The target is a PIN domain from Gammaproteobacteria: MIDYILDTNICIYVVKKKPITAFSRFSHIPSCHMAISVITYGELLYGANKSQYRHKSLSVLNNFIALTQVIQIDKNVAKHYGEIKADLSKKGQIISDNDLWIAAHVRSLDATLVSNNLKEFERVQGLKTENWVE

The starting binder is a nanobody (VHH), numbered sequentially along its chain: QVQLQESGGGLVQAGGSLRLSCAASGSTGRLYFAGWYRQAPGKQRELVAAINIRDWTAYANSVKGRFTISRDNAANTVYLQMNSLKPEDTAVYYCNVSYLVTPSRTRPYWGQGTQVTVSS

Co-folded model of the target and the binder:
């Protein structure tokens, strides 16, 4: 059962081991209980492909993925996306499309989103969040 | 039940070295995570070195380059090599080790602590 879904920034903090507490939190949780959204994986791949050290960056990403898992979006996630987007639109509280898909993905699984930027995600009703970098 | 025994602490002059050991007794699973924490008087306990099941290691900035965590699975022992010791490293050092009980569940254990004192 997936308990935690990590956003892009948290993945970077874990890989860089700064702070050590993010690495510790990641390392205490069995890999079968952690995941990243395919949206997050796409963002990490973009960062790696645009790096001047592309080959090394892709290798580091592959090693990180081996310690967790990448999960796909399905039509249940799309249902959550539509609900969240409609709710936020009524409130005039727009968030980015990638963050919206990630929030929908996490909420559809009743998992906890791990992020160091909770300001936007706190707008999403029914989304559980934690910050491993504080 | 698993019990952890720390050893290797003591008094050392600044610039010196110590090697801490944390040996597990009892029936363990595979080592999933190990960390060395330290606590100086009046301070909060802080994680200074960690190693996971894939041998990824991490260090606090205050000890990076001076401390090395390692493990010996055959001996069920985790080590902390401490070089270039400073008076600021004076603290009680605790090991924390988690073992896999099942593929999806871990169980943590703590040692009793060992005193490290670094004199000027």
């Amino acid at each position: 059962m997936i308990d935690y879904i990590l956003d892009t920034n948290i993945c970077i903090y874990v890989v860089k081991k700064k702070p050590i507490t993010a690495f510790s939190r990641f390392s205490h949780i069995p890999s079968c209980h952690m995941a990243i959204s395919v949206i997050t994986y796409g963002e990490l791949l973009y960062g790696a492909n645009k790096s001047q050290y592309r080959h090394k960056s892709l290798s580091v990403l592959n090693n990180f993925i081996a310690l967790t898992q990448v999960i796909q979006i399905d039509k249940n996630v799309a249902k959550h996306y539509g609900e969240i987007k409609a709710d936020l639109s009524k409130k005039g509280q727009i968030i980015s499309d990638n963050d919206l898909w990630i929030a929908a993905h996490v909420r559809s699984l009743d998992a906890t989103l791990v992020s160091n930027n909770l300001k936007e995600f706190e707008r999403v009703q029914g989304l559980k969040t934690e910050n491993w970098v504080e | 039940q698993v019990q952890l025994q720390e050893s290797g602490g003591g008094l050392v002059q600044a610039g010196g070295s110590l090697r801490l050991s944390c040996a597990a007794s009892g029936s363990t699973g595979r080592l999933y995570f190990a960390g060395w924490y330290r606590q100086a008087p009046g301070k909060q306990r802080e994680l200074v070195a960690a190693i996971n099941i894939r041998d990824w290691t991490a260090y606090a900035n205050s000890v990076k380059g001076r401390f090395t965590i390692s493990r010996d699975n055959a001996a069920n022992t985790v080590y902390l090599q401490m070089n270039s010791l400073k008076p600021e490293d004076t603290a009680v050092y605790y090991c924390n080790v988690s073992y896999l009980v099942t593929p999806s569940r871990t169980r943590p254990y703590w040692g009793q602590g060992t005193q490290v004192t670094v004199s000027s």

All structures and binding outcomes here are computed predictions, not measurements.

## Mutant F33L

The F33L mutant is predicted to bind far worse than the starting design. In the binder's CDR1, Phe33 rests against target Ser24, Ser27 and His28, whereas the leucine version has no reliable bound pose. Leucine is still hydrophobic, so the loss suggests that this stretch of helix needs a broad, flat ring.

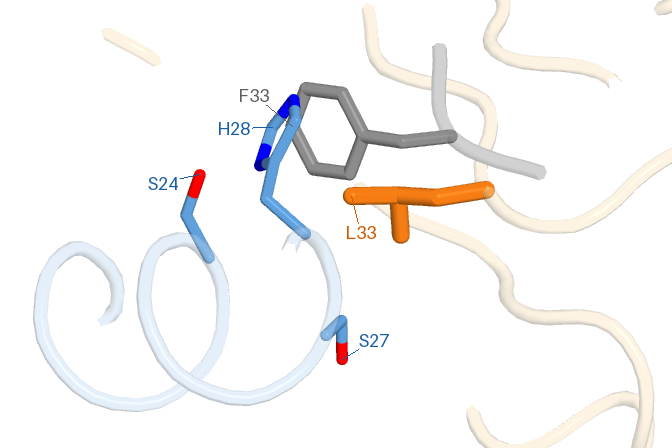
F33L beside target Ser24, Ser27 and His28, with the old side chain gray, the new one orange and target residues blue. Each close-up shows one of several predicted models, with close polar atoms joined by dashes; the text goes by what most predictions agree on, which may be fewer bonds.

## Mutant A58D

The calculations predict that A58D greatly weakens binding. Ala58, in CDR2, nestles against target Lys17, Ile20 and Phe23. The mutant cannot be placed with confidence, but burying a carboxylate on this largely nonpolar patch plausibly costs more than the nearby lysine can repay.

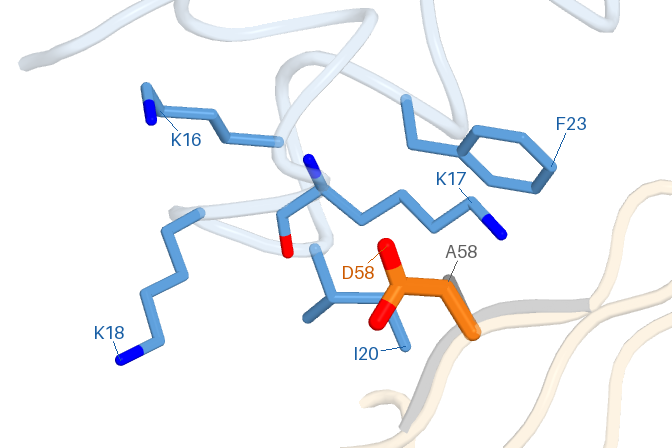
A58D laid onto the earlier design's pose, with target Lys16, Lys17, Lys18, Ile20 and Phe23.

## Mutant T106R

After T106R, the binder is expected to lose affinity relative to the starting design. Thr106 of CDR3 only grazes target His28 and Pro30, and the arginine version yields no dependable pose. A long, charged side chain may be hard to accommodate at this edge.

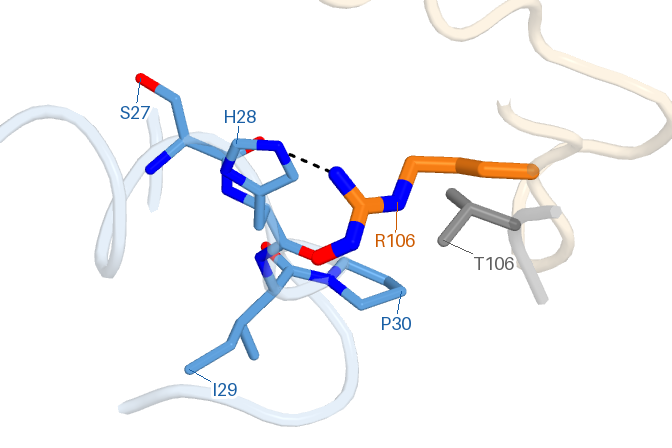
T106R with target Ser27, His28, Ile29 and Pro30.

## Mutant T57D/N96H

Predicted binding for T57D/N96H is better than that of the starting design. In CDR2, Asp57 keeps the backbone hydrogen bond that threonine makes to target Lys17. In CDR3, Asn96 scarcely reaches target His28, while His96 both packs against it and hydrogen-bonds to it. That contact could explain the gain, although neither change is tested alone. Both are carried forward in the current lead.

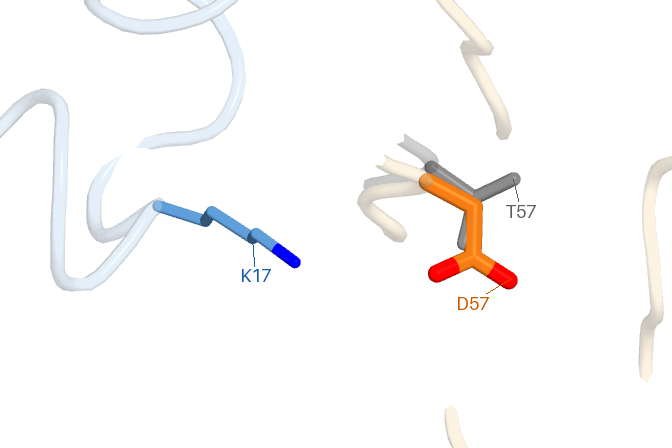
T57D beside target Lys17.

## Mutant A50G

With A50G in place, modelled binding stays about level, and the current lead is kept. Ala50 of CDR2 leans on target Phe23; glycine only skims that ring and target Ile20. Binder Phe33 also loses its packing on target Ser24. The alanine methyl group apparently contributes little.

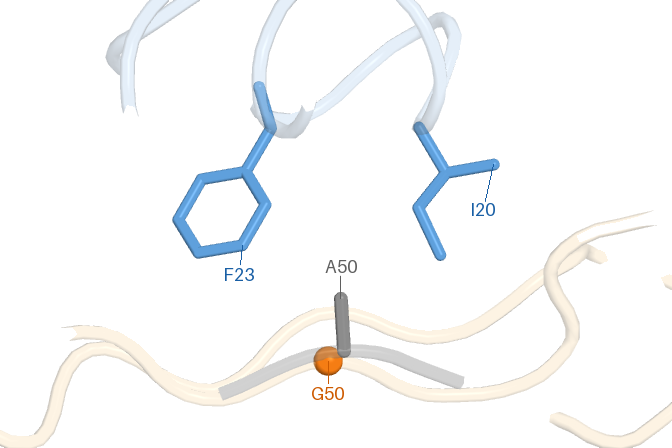
A50G with target Ile20 and Phe23.

## Mutant F33T/W56Y

The binder is changed by F33T/W56Y, and a severe impairment of binding is predicted. In the current lead, Phe33 covers target Ser24, Ser27 and His28, while Trp56 of CDR2 lies against target Lys17, Phe23, Phe64 and Leu67. No convincing pose remains. Both changes shrink a nonpolar surface, and their effects cannot be separated.

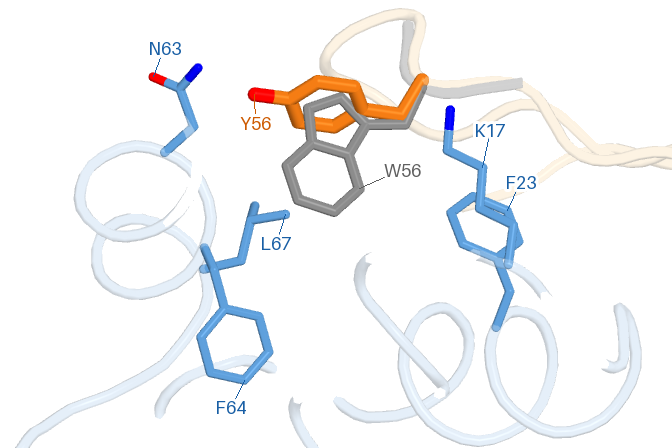
W56Y laid onto the earlier design's pose, with target Lys17, Phe23, Asn63, Phe64 and Leu67.

## Mutant W56Q

The W56Q mutant is expected to bind far worse than the current lead. Its pose is uncertain, but a flexible, polar amide seems a poor substitute for the indole that spans target Phe23, Phe64 and Leu67. This single change points to binder Trp56 as a hydrophobic anchor.

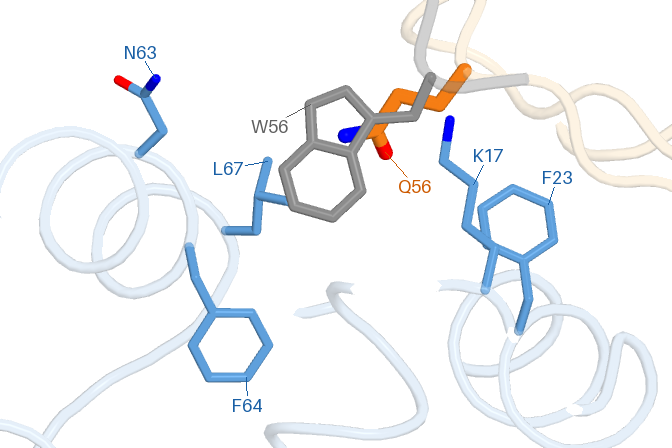
W56Q among target Lys17, Phe23, Asn63, Phe64 and Leu67.

## Mutant A50V

In the calculations, A50V leaves binding essentially unchanged, and it is not adopted. Valine adds packing on target Ile20 to that on Phe23. Meanwhile, binder Asn52 loses its packing on target Phe23, and binder His96 its hydrogen bond to target His28. These effects may cancel, or, given the glycine result, the position may simply tolerate small residues.

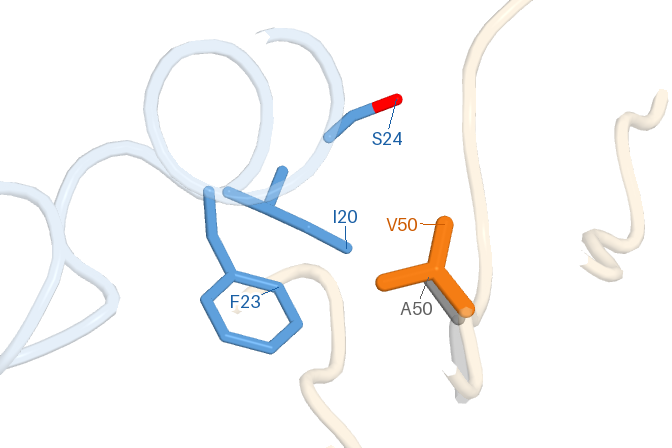
A50V with target Ile20, Phe23 and Ser24.

## Mutant R54L/A58G

After R54L/A58G, predicted affinity drops below that of the current lead. In CDR2, Leu54 packs against target Leu67 as Arg54 does, while Gly58 gives up most of alanine's contact with target Lys17, Ile20 and Phe23. The missing methyl group is the more visible difference, but this pair cannot show which change is responsible.

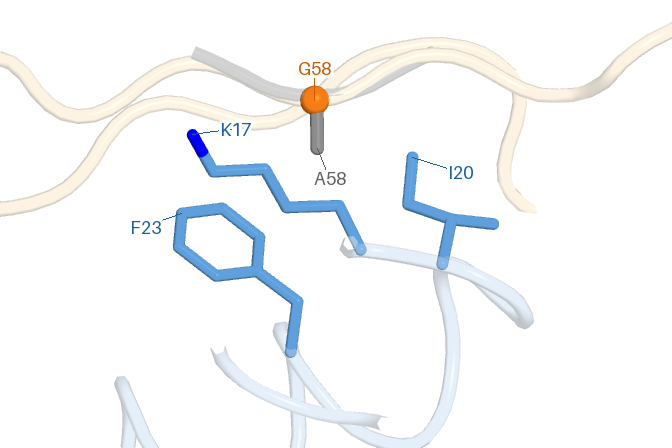
A58G with target Lys17, Ile20 and Phe23.

## Mutant R54L

Computed binding for R54L alone is also worse than that of the current lead, so the preceding loss need not come from A58G. Contact with target Leu67 persists, but binder Asn52 loses a hydrogen bond to target Ser27. Arginine's nonpolar stem and water-compatible tip may suit this site better than leucine, though the contacts do not settle the cause.

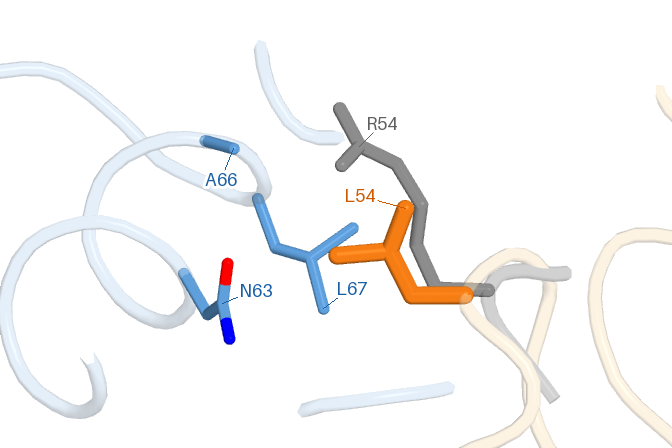
R54L near target Asn63, Ala66 and Leu67.

## Mutant T106Y

With T106Y in place, predicted binding falls steeply. In the current lead, Thr106 sits against target Pro30; with tyrosine, no trustworthy pose emerges. Taken with the arginine result, this suggests limited room for a large side chain.

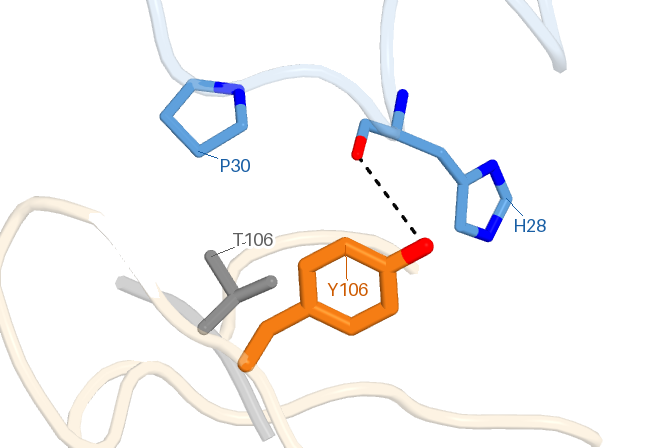
T106Y beside target His28 and Pro30.

## Mutant R105E

The change R105E has no net effect on predicted binding and is not retained. Either side chain at this CDR3 position merely brushes target Pro30, which may be why charge reversal is tolerated. Binder Tyr32 loses its packing on target His28, and binder Asn52 its hydrogen bond to target Ser27. Losing that bond is therefore unlikely to explain R54L on its own.

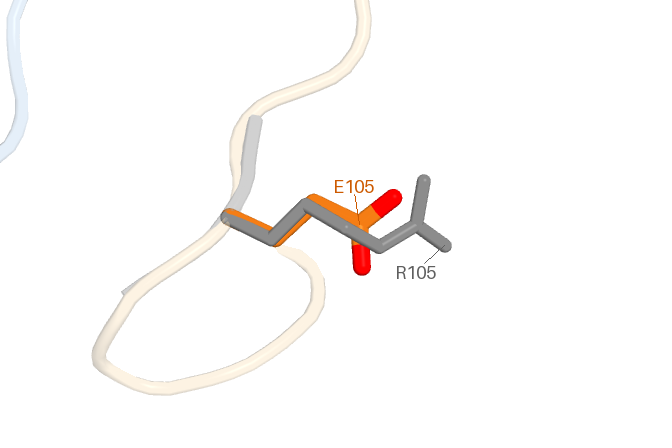
R105E, with no target residue close enough to be drawn.

## Mutant F33H

The F33H mutant is predicted to bind far worse than the current lead. Phenylalanine's packing on target Ser24, Ser27 and His28 gives way to an unresolved pose. Histidine is aromatic but smaller and more polar, so flatness alone appears insufficient.

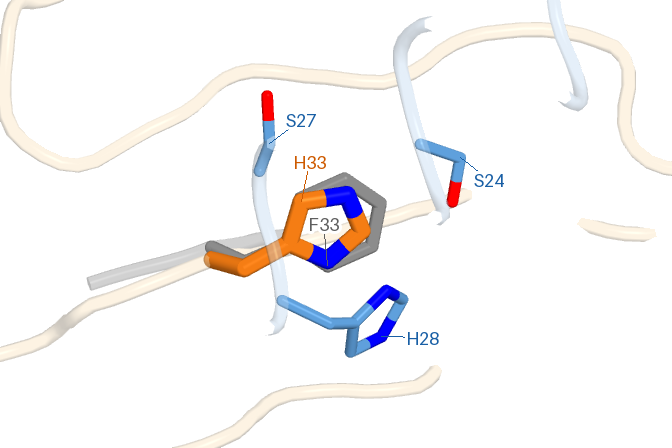
F33H with target Ser24, Ser27 and His28.

## Mutant F33Y

The calculations predict that F33Y strengthens binding. Binder Tyr33 preserves the packing on target Ser24, Ser27 and His28 and adds a hydrogen bond to that Ser24. Unlike leucine or histidine, tyrosine keeps the six-membered ring, and its hydroxyl probably supplies the gain. The change joins T57D/N96H in the current lead.

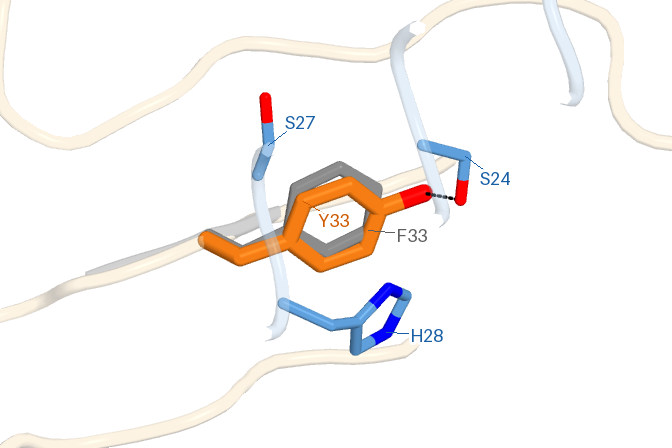
F33Y with target Ser24, Ser27 and His28.

## Mutant Y59R/S104N

After Y59R/S104N, the binder is expected to have lower affinity than the current lead. Position 59 of CDR2 hardly meets target Ile20 in either form. In CDR3, Asn104 keeps serine's backbone hydrogen bond to target His33 and adds packing on target Cys32, while binder Asn52 loses its packing on target Phe23. These small shifts neither explain the loss nor assign it to one change.

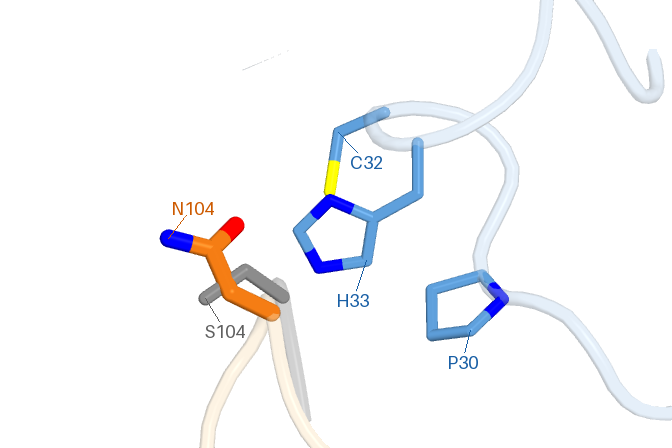
S104N with target Pro30, Cys32 and His33.

## Mutant I53V

Modelled binding for I53V is better than that of the current lead, and the change is carried forward. Ile53 of CDR2 has no persistent target contact, and valine only just reaches target Leu67. Elsewhere, binder Thr106 picks up packing on target Pro30, a contact also seen in an earlier lead. The smaller residue may let the loops settle, but the contacts offer no clear explanation.

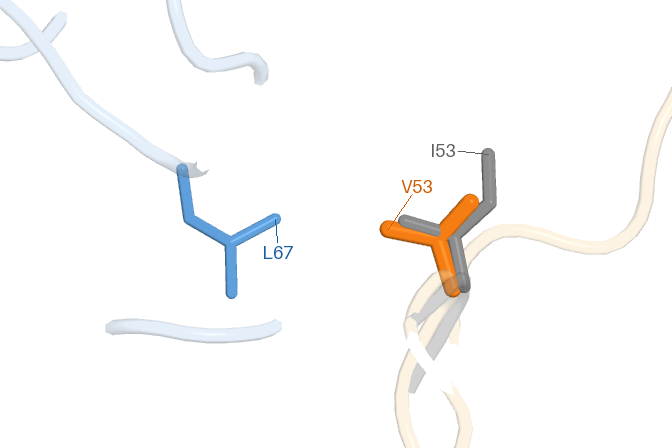
I53V near target Leu67.

## Mutant Y32R/Y33D

With Y32R/Y33D in place, predicted binding falls far below that of the current lead. Binder Tyr32 lies against target His28, Ile29 and Pro30 and hydrogen-bonds to the backbone of target Ile29 and Ser31, while binder Tyr33 holds the adjacent helix. With charged residues replacing both rings, no reliable pose is found. Lost aromatic packing is a likely cause, though each change's share is unknown.

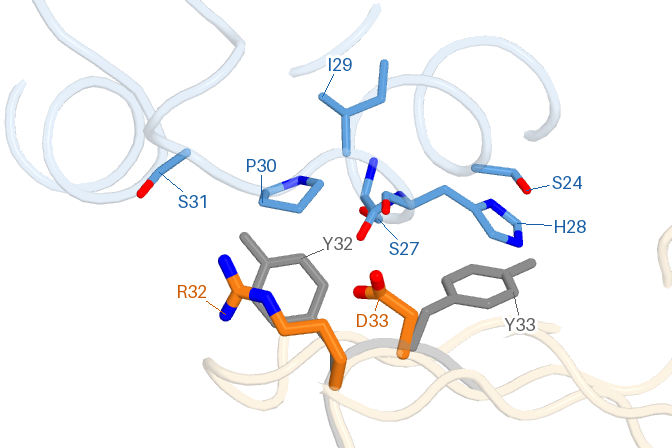
Y32R/Y33D laid onto the earlier design's pose, with target Ser24, Ser27, His28, Ile29, Pro30 and Ser31.

## What the target asks of a binder

The best design overall carries F33Y/I53V/T57D/N96H: QVQLQESGGGLVQAGGSLRLSCAASGSTGRLYYAGWYRQAPGKQRELVAAINVRDWDAYANSVKGRFTISRDNAANTVYLQMNSLKPEDTAVYYCHVSYLVTPSRTRPYWGQGTQVTVSS

It is predicted to bind far better than the starting design, and its interface is modelled with moderate confidence.

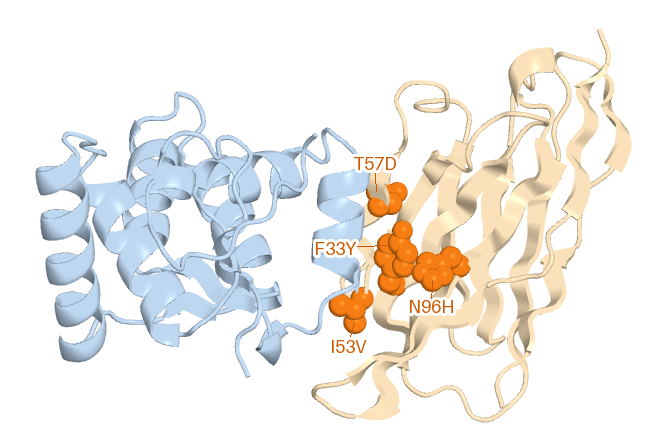
The whole final complex, with the target pale blue, the binder pale orange and the F33Y/I53V/T57D/N96H side chains as orange spheres.

The predictions favor a binder built around two aromatic anchors. At binder position 33, a six-membered ring covers target Ser24, Ser27 and His28, and tyrosine, which adds a hydrogen bond, does best among the residues tried. At position 56, tryptophan suits the hydrophobic patch around target Phe23 and Phe64. Binder Tyr32 and His96 supply further packing and hydrogen bonds around target His28 and appear worth keeping, as does binder Asp57, although each is tested only alongside another change.

Around these anchors, the predictions favor compact binder residues: alanine at 58, valine at 53 and threonine at 106. Arginine is preferred to leucine at 54. Position 50 accepts glycine, alanine or valine, and position 105 accepts either charge.

They argue against shrinking either anchor, placing a carboxylate against target Ile20 and Phe23, and putting bulky residues at binder position 106, beside target Pro30.